# Nanobody replacements at an acidic site on a DUF3768 protein

A surface crowded with aspartate and glutamate poses a chemical problem: carboxylates give up their water reluctantly, and a binder that covers them must compensate. The site studied here, on a DUF3768 domain-containing protein from Pseudomonadota, mixed such groups with phenylalanines and valines across strands and loops. Every structure and binding outcome below was computed, and nothing was measured.

Target sequence: MGFDDEVDAARRRLEAALAVKDEPFDDLAALQALLPRIQAKIQSRRLTFQLGGDDDETSIEIVHVERDEALGFIFADDGEYVFESNHEEFFDDFVDEDADSFTLRLYETLRSDLPKYEVETKG

Starting nanobody: QVQLQESGGGLVQPGGSLRLSCTASESISRFRIMGWYRQISGKERELVARIKKNLGRTDYSDSVKGRFTITRDNTKNTVYLQMNSLKRGDTAVYYCNAQWFEDKEKVDIWGQGTQVTVSS

Numbering is sequential along each chain and follows no antibody scheme. Each trial altered the incumbent, the best design up to that point, and was compared with it. All replacements were in the binder.

## Arg32 to Tyr, Arg57 to Tyr

Replacing Arg32 (CDR1) and Arg57 (CDR2) with Tyr was predicted to be harmful. Tyr32 hydrogen-bonded to target Glu80 but gave up salt bridges to Asp77 and Glu84. Tyr57 held no stable contact, whereas arginine had engaged target Phe73, Glu84, Ser85 and Asn86. The loss could not be assigned to either position alone.

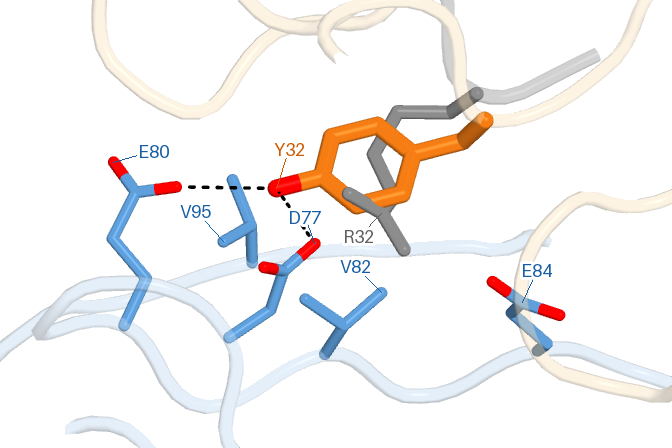
Arg32 to Tyr near target Asp77, Glu80, Val82 and Glu84, with the old side chain gray, the new one orange and target residues blue. Dashes in these pictures mark polar contacts in a single prediction; a bond that most other predictions lack is treated as absent in the text.

## Lys53 to Val

Changing Lys53 to Val in CDR2 caused a large predicted loss. Lysine had formed salt bridges with target Asp77 and Asp78, which short, uncharged valine cannot do, and the complex could no longer be modelled reliably.

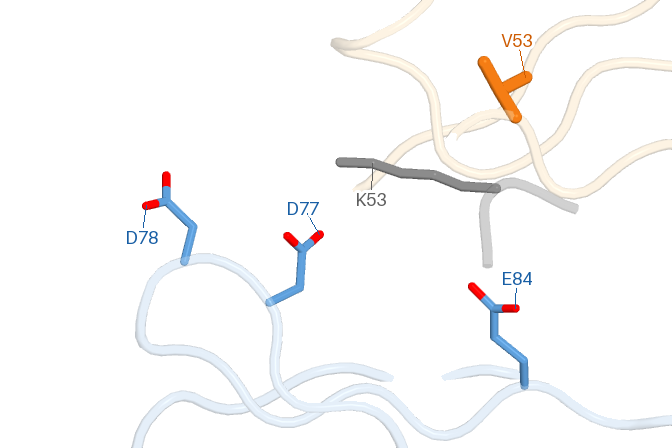
Lys53 to Val near target Asp77, Asp78 and Glu84.

## Arg57 to Leu, Phe101 to Leu

With Leu replacing both Arg57 and Phe101 (CDR3), computed binding fell sharply. No dependable binding geometry emerged. The pair removed arginine's polar bonds to target Glu84 through Asn86 and the ring that had rested against Asp93 through Val95.

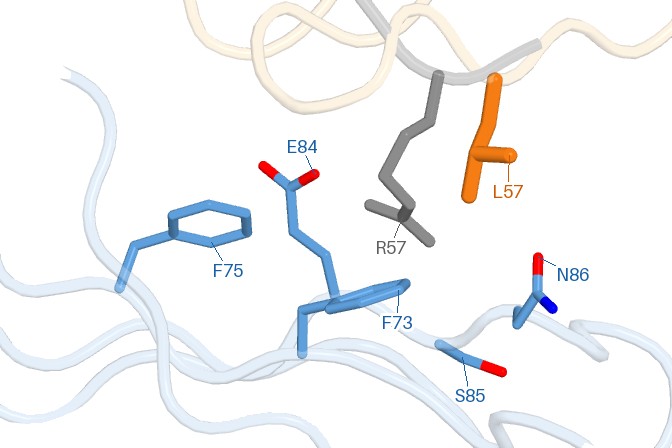
Arg57 to Leu near target Phe73, Glu84, Ser85 and Asn86.

## Arg50 to Met

Arg50 to Met, in CDR2, was predicted to be harmless but no better, and the incumbent stayed. A salt bridge with target Glu88 dwindled to a glancing contact. It may have been dispensable because binder Lys52 also paired with Glu88.

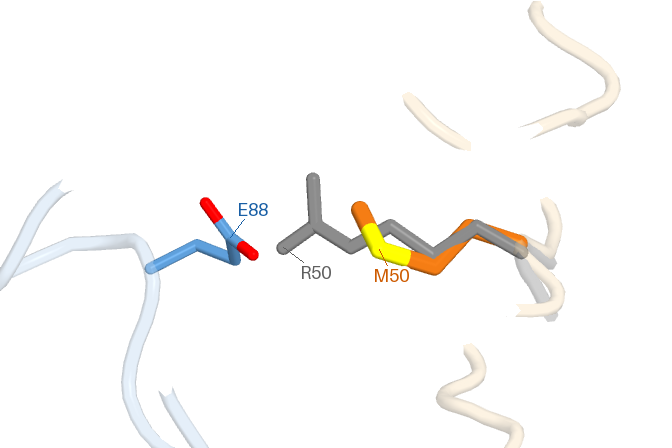
Arg50 to Met near target Glu88.

## Lys53 to Tyr

Lys53 to Tyr decreased predicted affinity. The ring only grazed target Asp77 and Glu84, leaving lysine's salt bridges unreplaced, and binder Arg32 and Arg57 lost theirs to Glu84. As with valine, the missing charge was a plausible cause.

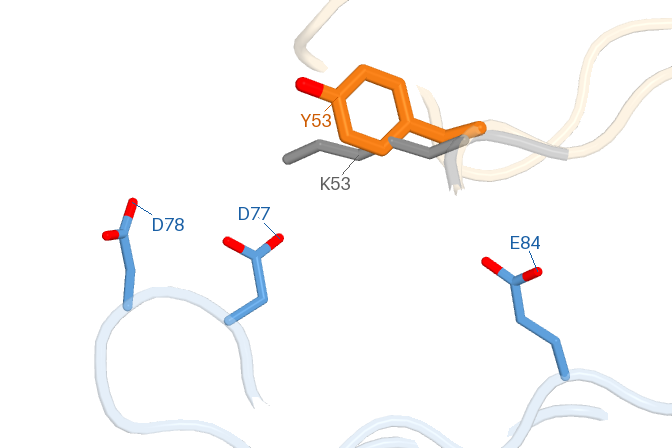
Lys53 to Tyr near target Asp77, Asp78 and Glu84.

## Lys52 to Leu

Computed binding went down when Lys52, in CDR2, became Leu. Leucine still lay against target Glu84 but lost the salt bridges to Glu88 and Asp93 and the hydrogen bond to the Ser85 backbone. Nonpolar contact apparently could not substitute for the amine.

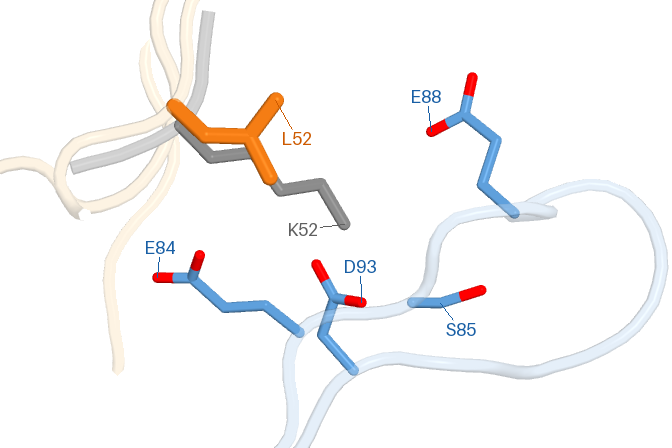
Lys52 to Leu near target Glu84, Ser85, Glu88 and Asp93.

## Asn54 to Pro

Asn54 to Pro, in CDR2, was predicted to be very harmful, and the binder's placement became uncertain. Asparagine had touched target Phe75 and hydrogen-bonded to Glu57 and, through its backbone, to Glu84. Proline lacks a backbone NH and restricts loop shape, either of which could explain the result.

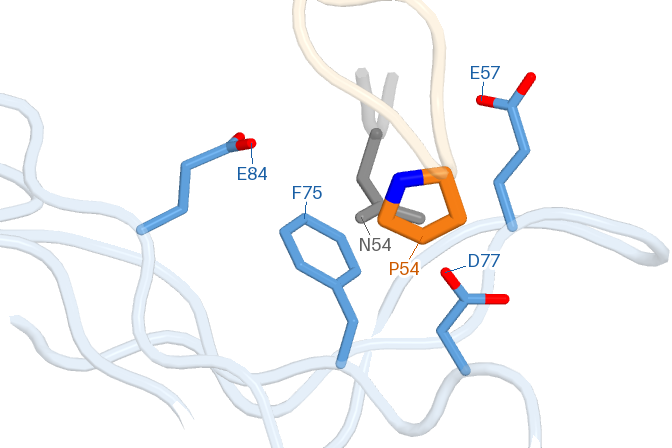
Asn54 to Pro near target Glu57, Phe75, Asp77 and Glu84.

## Ile33 to Lys, Leu55 to Glu

Ile33 to Lys (CDR1) with Leu55 to Glu (CDR2) left predicted affinity about unchanged and was not kept. Lys33 gained salt bridges to target Glu88 and Asp93, although binder Lys52 lost its bridge to Glu88. Glu55 gave up contact with target Phe75 and made a backbone hydrogen bond to Glu57 while sitting near its like charge. Gains and losses may have cancelled.

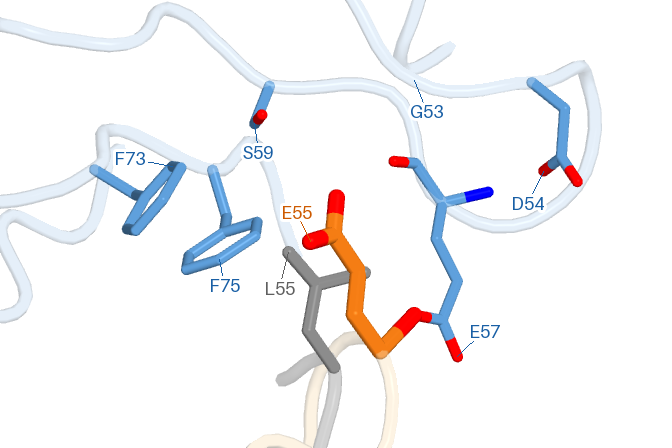
Leu55 to Glu near target Asp54, Glu57, Phe73 and Phe75.

## Ile33 to Thr, Phe101 to Tyr

Ile33 to Thr with Phe101 to Tyr was neutral for computed binding, so the incumbent remained. Position 33 stayed peripheral. Tyr101 preserved contact with target Phe94 and Val95 and added hydrogen bonds to the Asp93 and Phe94 backbone, but binder Lys53 lost its bridge to Asp78 and Asn54 its backbone bond to Glu84.

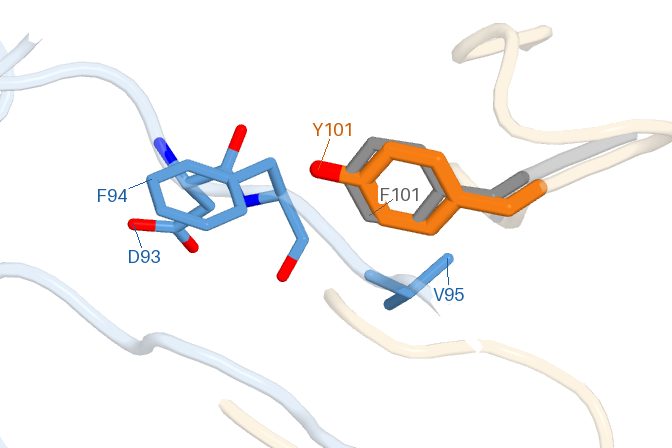
Phe101 to Tyr near target Asp93, Phe94 and Val95.

## Lys52 to Arg, Lys53 to Asn

Lys52 to Arg with Lys53 to Asn produced a predicted loss. Arg52 retained the salt bridge to target Asp93 but not the bonds to Glu88 and Ser85, so keeping the charge did not preserve the network. Asn53 found no lasting partner in place of Asp77 and Asp78.

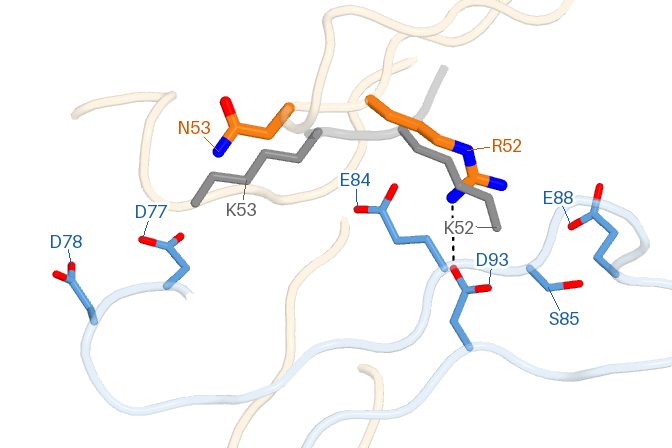
Lys52 to Arg and Lys53 to Asn near target Asp77, Asp78, Glu84, Ser85, Glu88 and Asp93.

## Arg57 to Lys, Phe101 to Leu

The design combining Arg57 to Lys and Phe101 to Leu scored below the incumbent. Lys57 left target Phe73, Glu84 and Ser85, engaging Asn86 and Glu88 instead, while Leu101 still met Phe94 and Val95. The predicted loss was smaller than with leucine at both positions, suggesting that a cationic hydrogen-bond donor suited position 57.

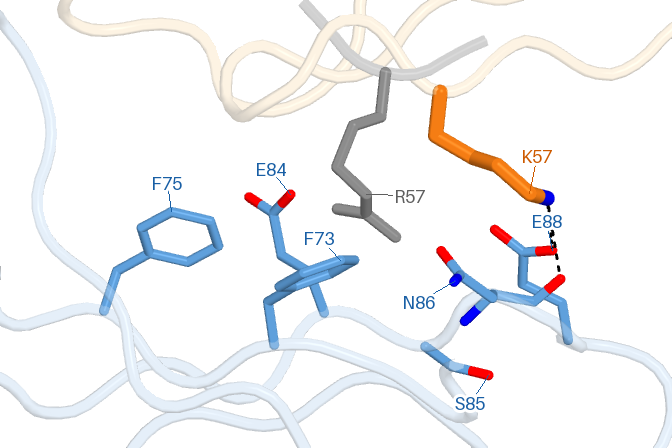
Arg57 to Lys near target Phe73, Glu84, Asn86 and Glu88.

## Arg50 to Lys, Lys104 to Trp

Predicted affinity decreased with Arg50 to Lys and Lys104 to Trp (CDR3). Lys50 maintained the salt bridge to target Glu88, whereas Trp104 lost the bridge to Asp96 and only brushed that region. Tryptophan was the likelier cause, though it was not tested alone.

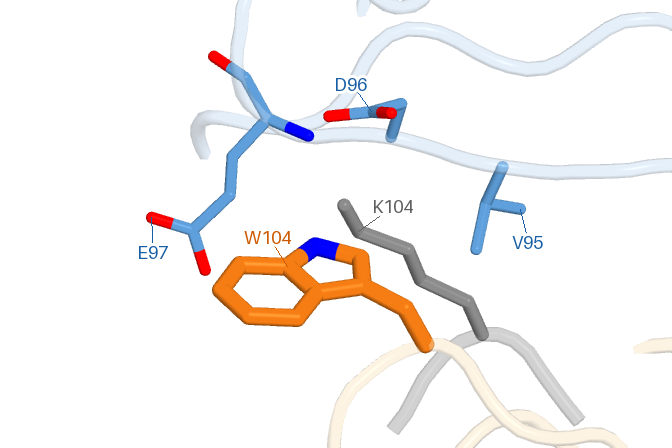
Lys104 to Trp near target Val95, Asp96 and Glu97.

## Leu55 to Thr

Leu55 to Thr brought a large predicted gain and became the incumbent. Leucine had leaned against target Glu57 and Phe75. Threonine contacted Phe73, Phe75 and Glu84, hydrogen-bonding to Glu84 through both side chain and backbone. Its methyl and hydroxyl probably suited this boundary between aromatic and acidic groups. Binder Arg32 and Arg57 both lost their bridges to Glu84, gaining a bridge to Glu80 and a bond to the Asn86 backbone, respectively.

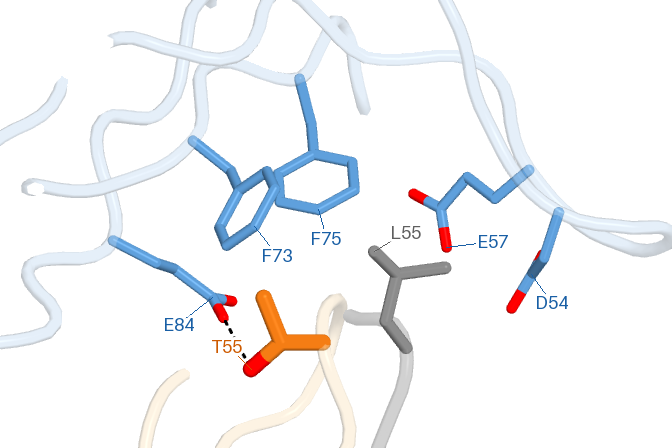
Leu55 to Thr near target Glu57, Phe73, Phe75 and Glu84.

## Lys52 to Leu, with Thr55 present

On the new incumbent, Lys52 to Leu lowered computed binding steeply. The bonds to target Ser85, Glu88 and Asp93 again disappeared, and binder Thr55 no longer nestled against Glu84. Lysine may therefore have helped to seat its neighbours.

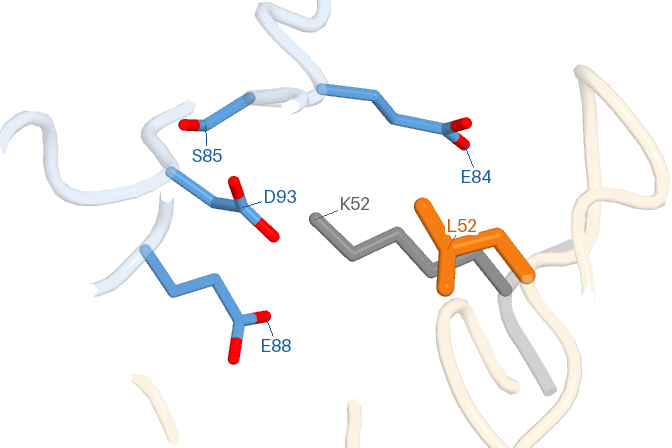
Lys52 to Leu near target Glu84, Ser85, Glu88 and Asp93.

## Asn54 to Met, Asp59 to Ile

Asn54 to Met with Asp59 to Ile, both in CDR2, was predicted to be helpful, and the pair was carried forward. Met54 gave up hydrogen bonds to target Glu57 and Asp77 but lay along Phe75, Asp77 and Glu84, keeping the backbone bond to Glu84. Ile59 replaced a repulsive carboxylate beside target Glu88 with nonpolar contact, while binder Arg50 lost its bridge there. Either replacement, or both, could have supplied the gain.

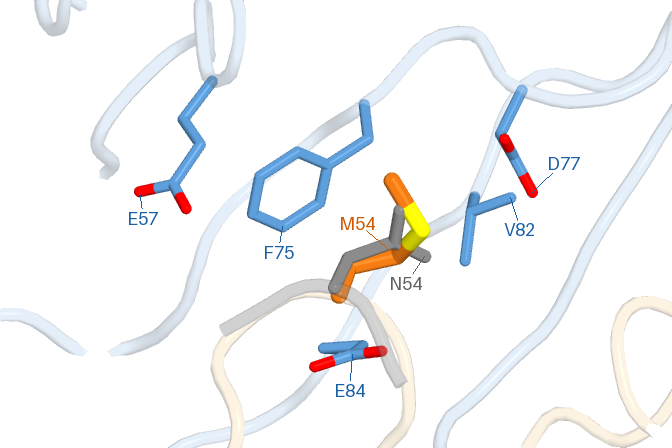
Asn54 to Met near target Phe75, Asp77 and Glu84.

## Thr55 to Glu, Ile59 to Arg

Computed binding went down with Thr55 to Glu and Ile59 to Arg. Glu55 lost threonine's hydrogen bonds to target Glu84 and approached the like charge of target Asp54. Arg59 formed salt bridges to target Glu88 and Glu89, but these were not enough for the pair to match the incumbent.

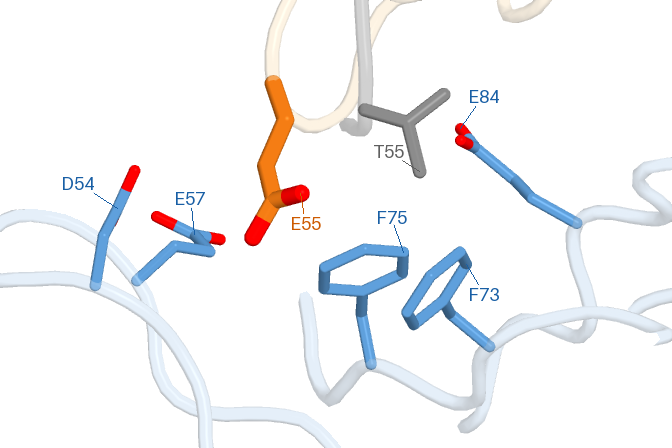
Thr55 to Glu near target Asp54, Glu57, Phe75 and Glu84.

## Lys52 to Arg, Lys53 to Arg

Replacing Lys52 and Lys53 with Arg gave a large predicted loss. The binder docked differently: Arg52 paired with target Glu57 and Asp77 instead of Glu88 and Asp93, and Arg53 with Glu84 and Asp93 instead of Asp77. Side-chain shape apparently mattered as well as charge.

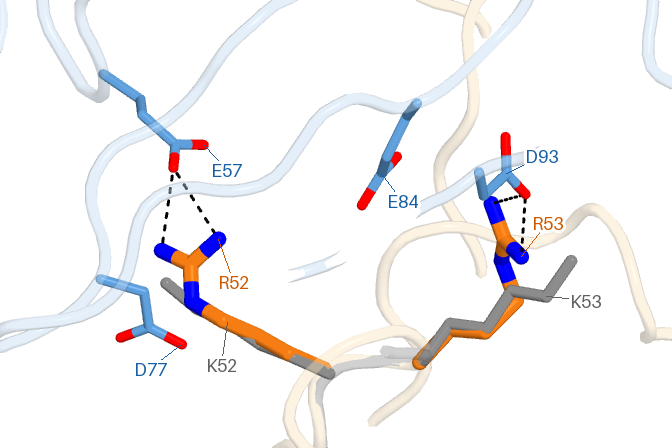
Lys52 to Arg and Lys53 to Arg near target Glu57, Asp77, Glu84 and Asp93, with the old binder laid onto the new pose.

## The resulting design

The best design overall carried Asn54 to Met, Leu55 to Thr and Asp59 to Ile. Its predicted binding was far stronger than that of the start, and its interface was modelled with confidence.

Final nanobody: QVQLQESGGGLVQPGGSLRLSCTASESISRFRIMGWYRQISGKERELVARIKKMTGRTIYSDSVKGRFTITRDNTKNTVYLQMNSLKRGDTAVYYCNAQWFEDKEKVDIWGQGTQVTVSS

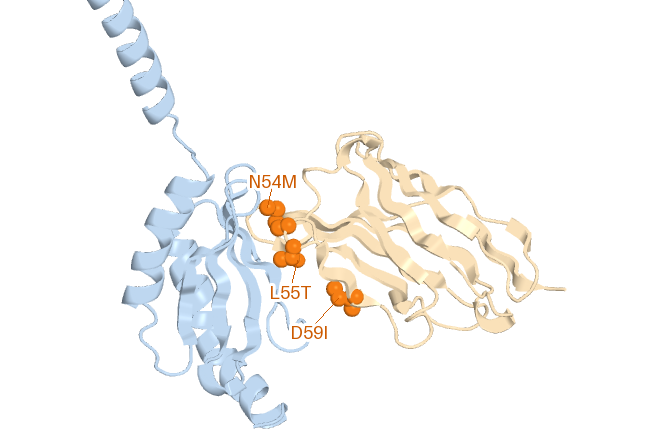
The whole final complex, with the target pale blue, the binder pale orange and side chains differing from the start as orange spheres.

## What this target wants from a binder

The predictions favored an interface centred on CDR2. Its clearest preferences were lysine at 52 for target Ser85, Glu88 and Asp93, lysine at 53 for Asp77, and small, polar threonine at 55 between Phe73, Phe75 and Glu84. Nonpolar Met54 and Ile59 were favored as a pair, with position 54 keeping its backbone bond to target Glu84.

Supporting positions were tested only in combination. There the predictions favored retaining Arg32 for target Asp77 and Glu80, Arg57 for Asn86 and Glu88, an aromatic ring at 101 for Phe94 and Val95, and Lys104 for Asp96. The charge at position 50 appeared dispensable.

The predictions argued against uncharged residues at 52 or 53, arginine at both, and proline at 54. Glutamate at 55 faced like charges and appeared in no improved design. Additional salt bridges did not ensure a predicted gain, and the improvements came from neutral side chains fitted among the existing cations.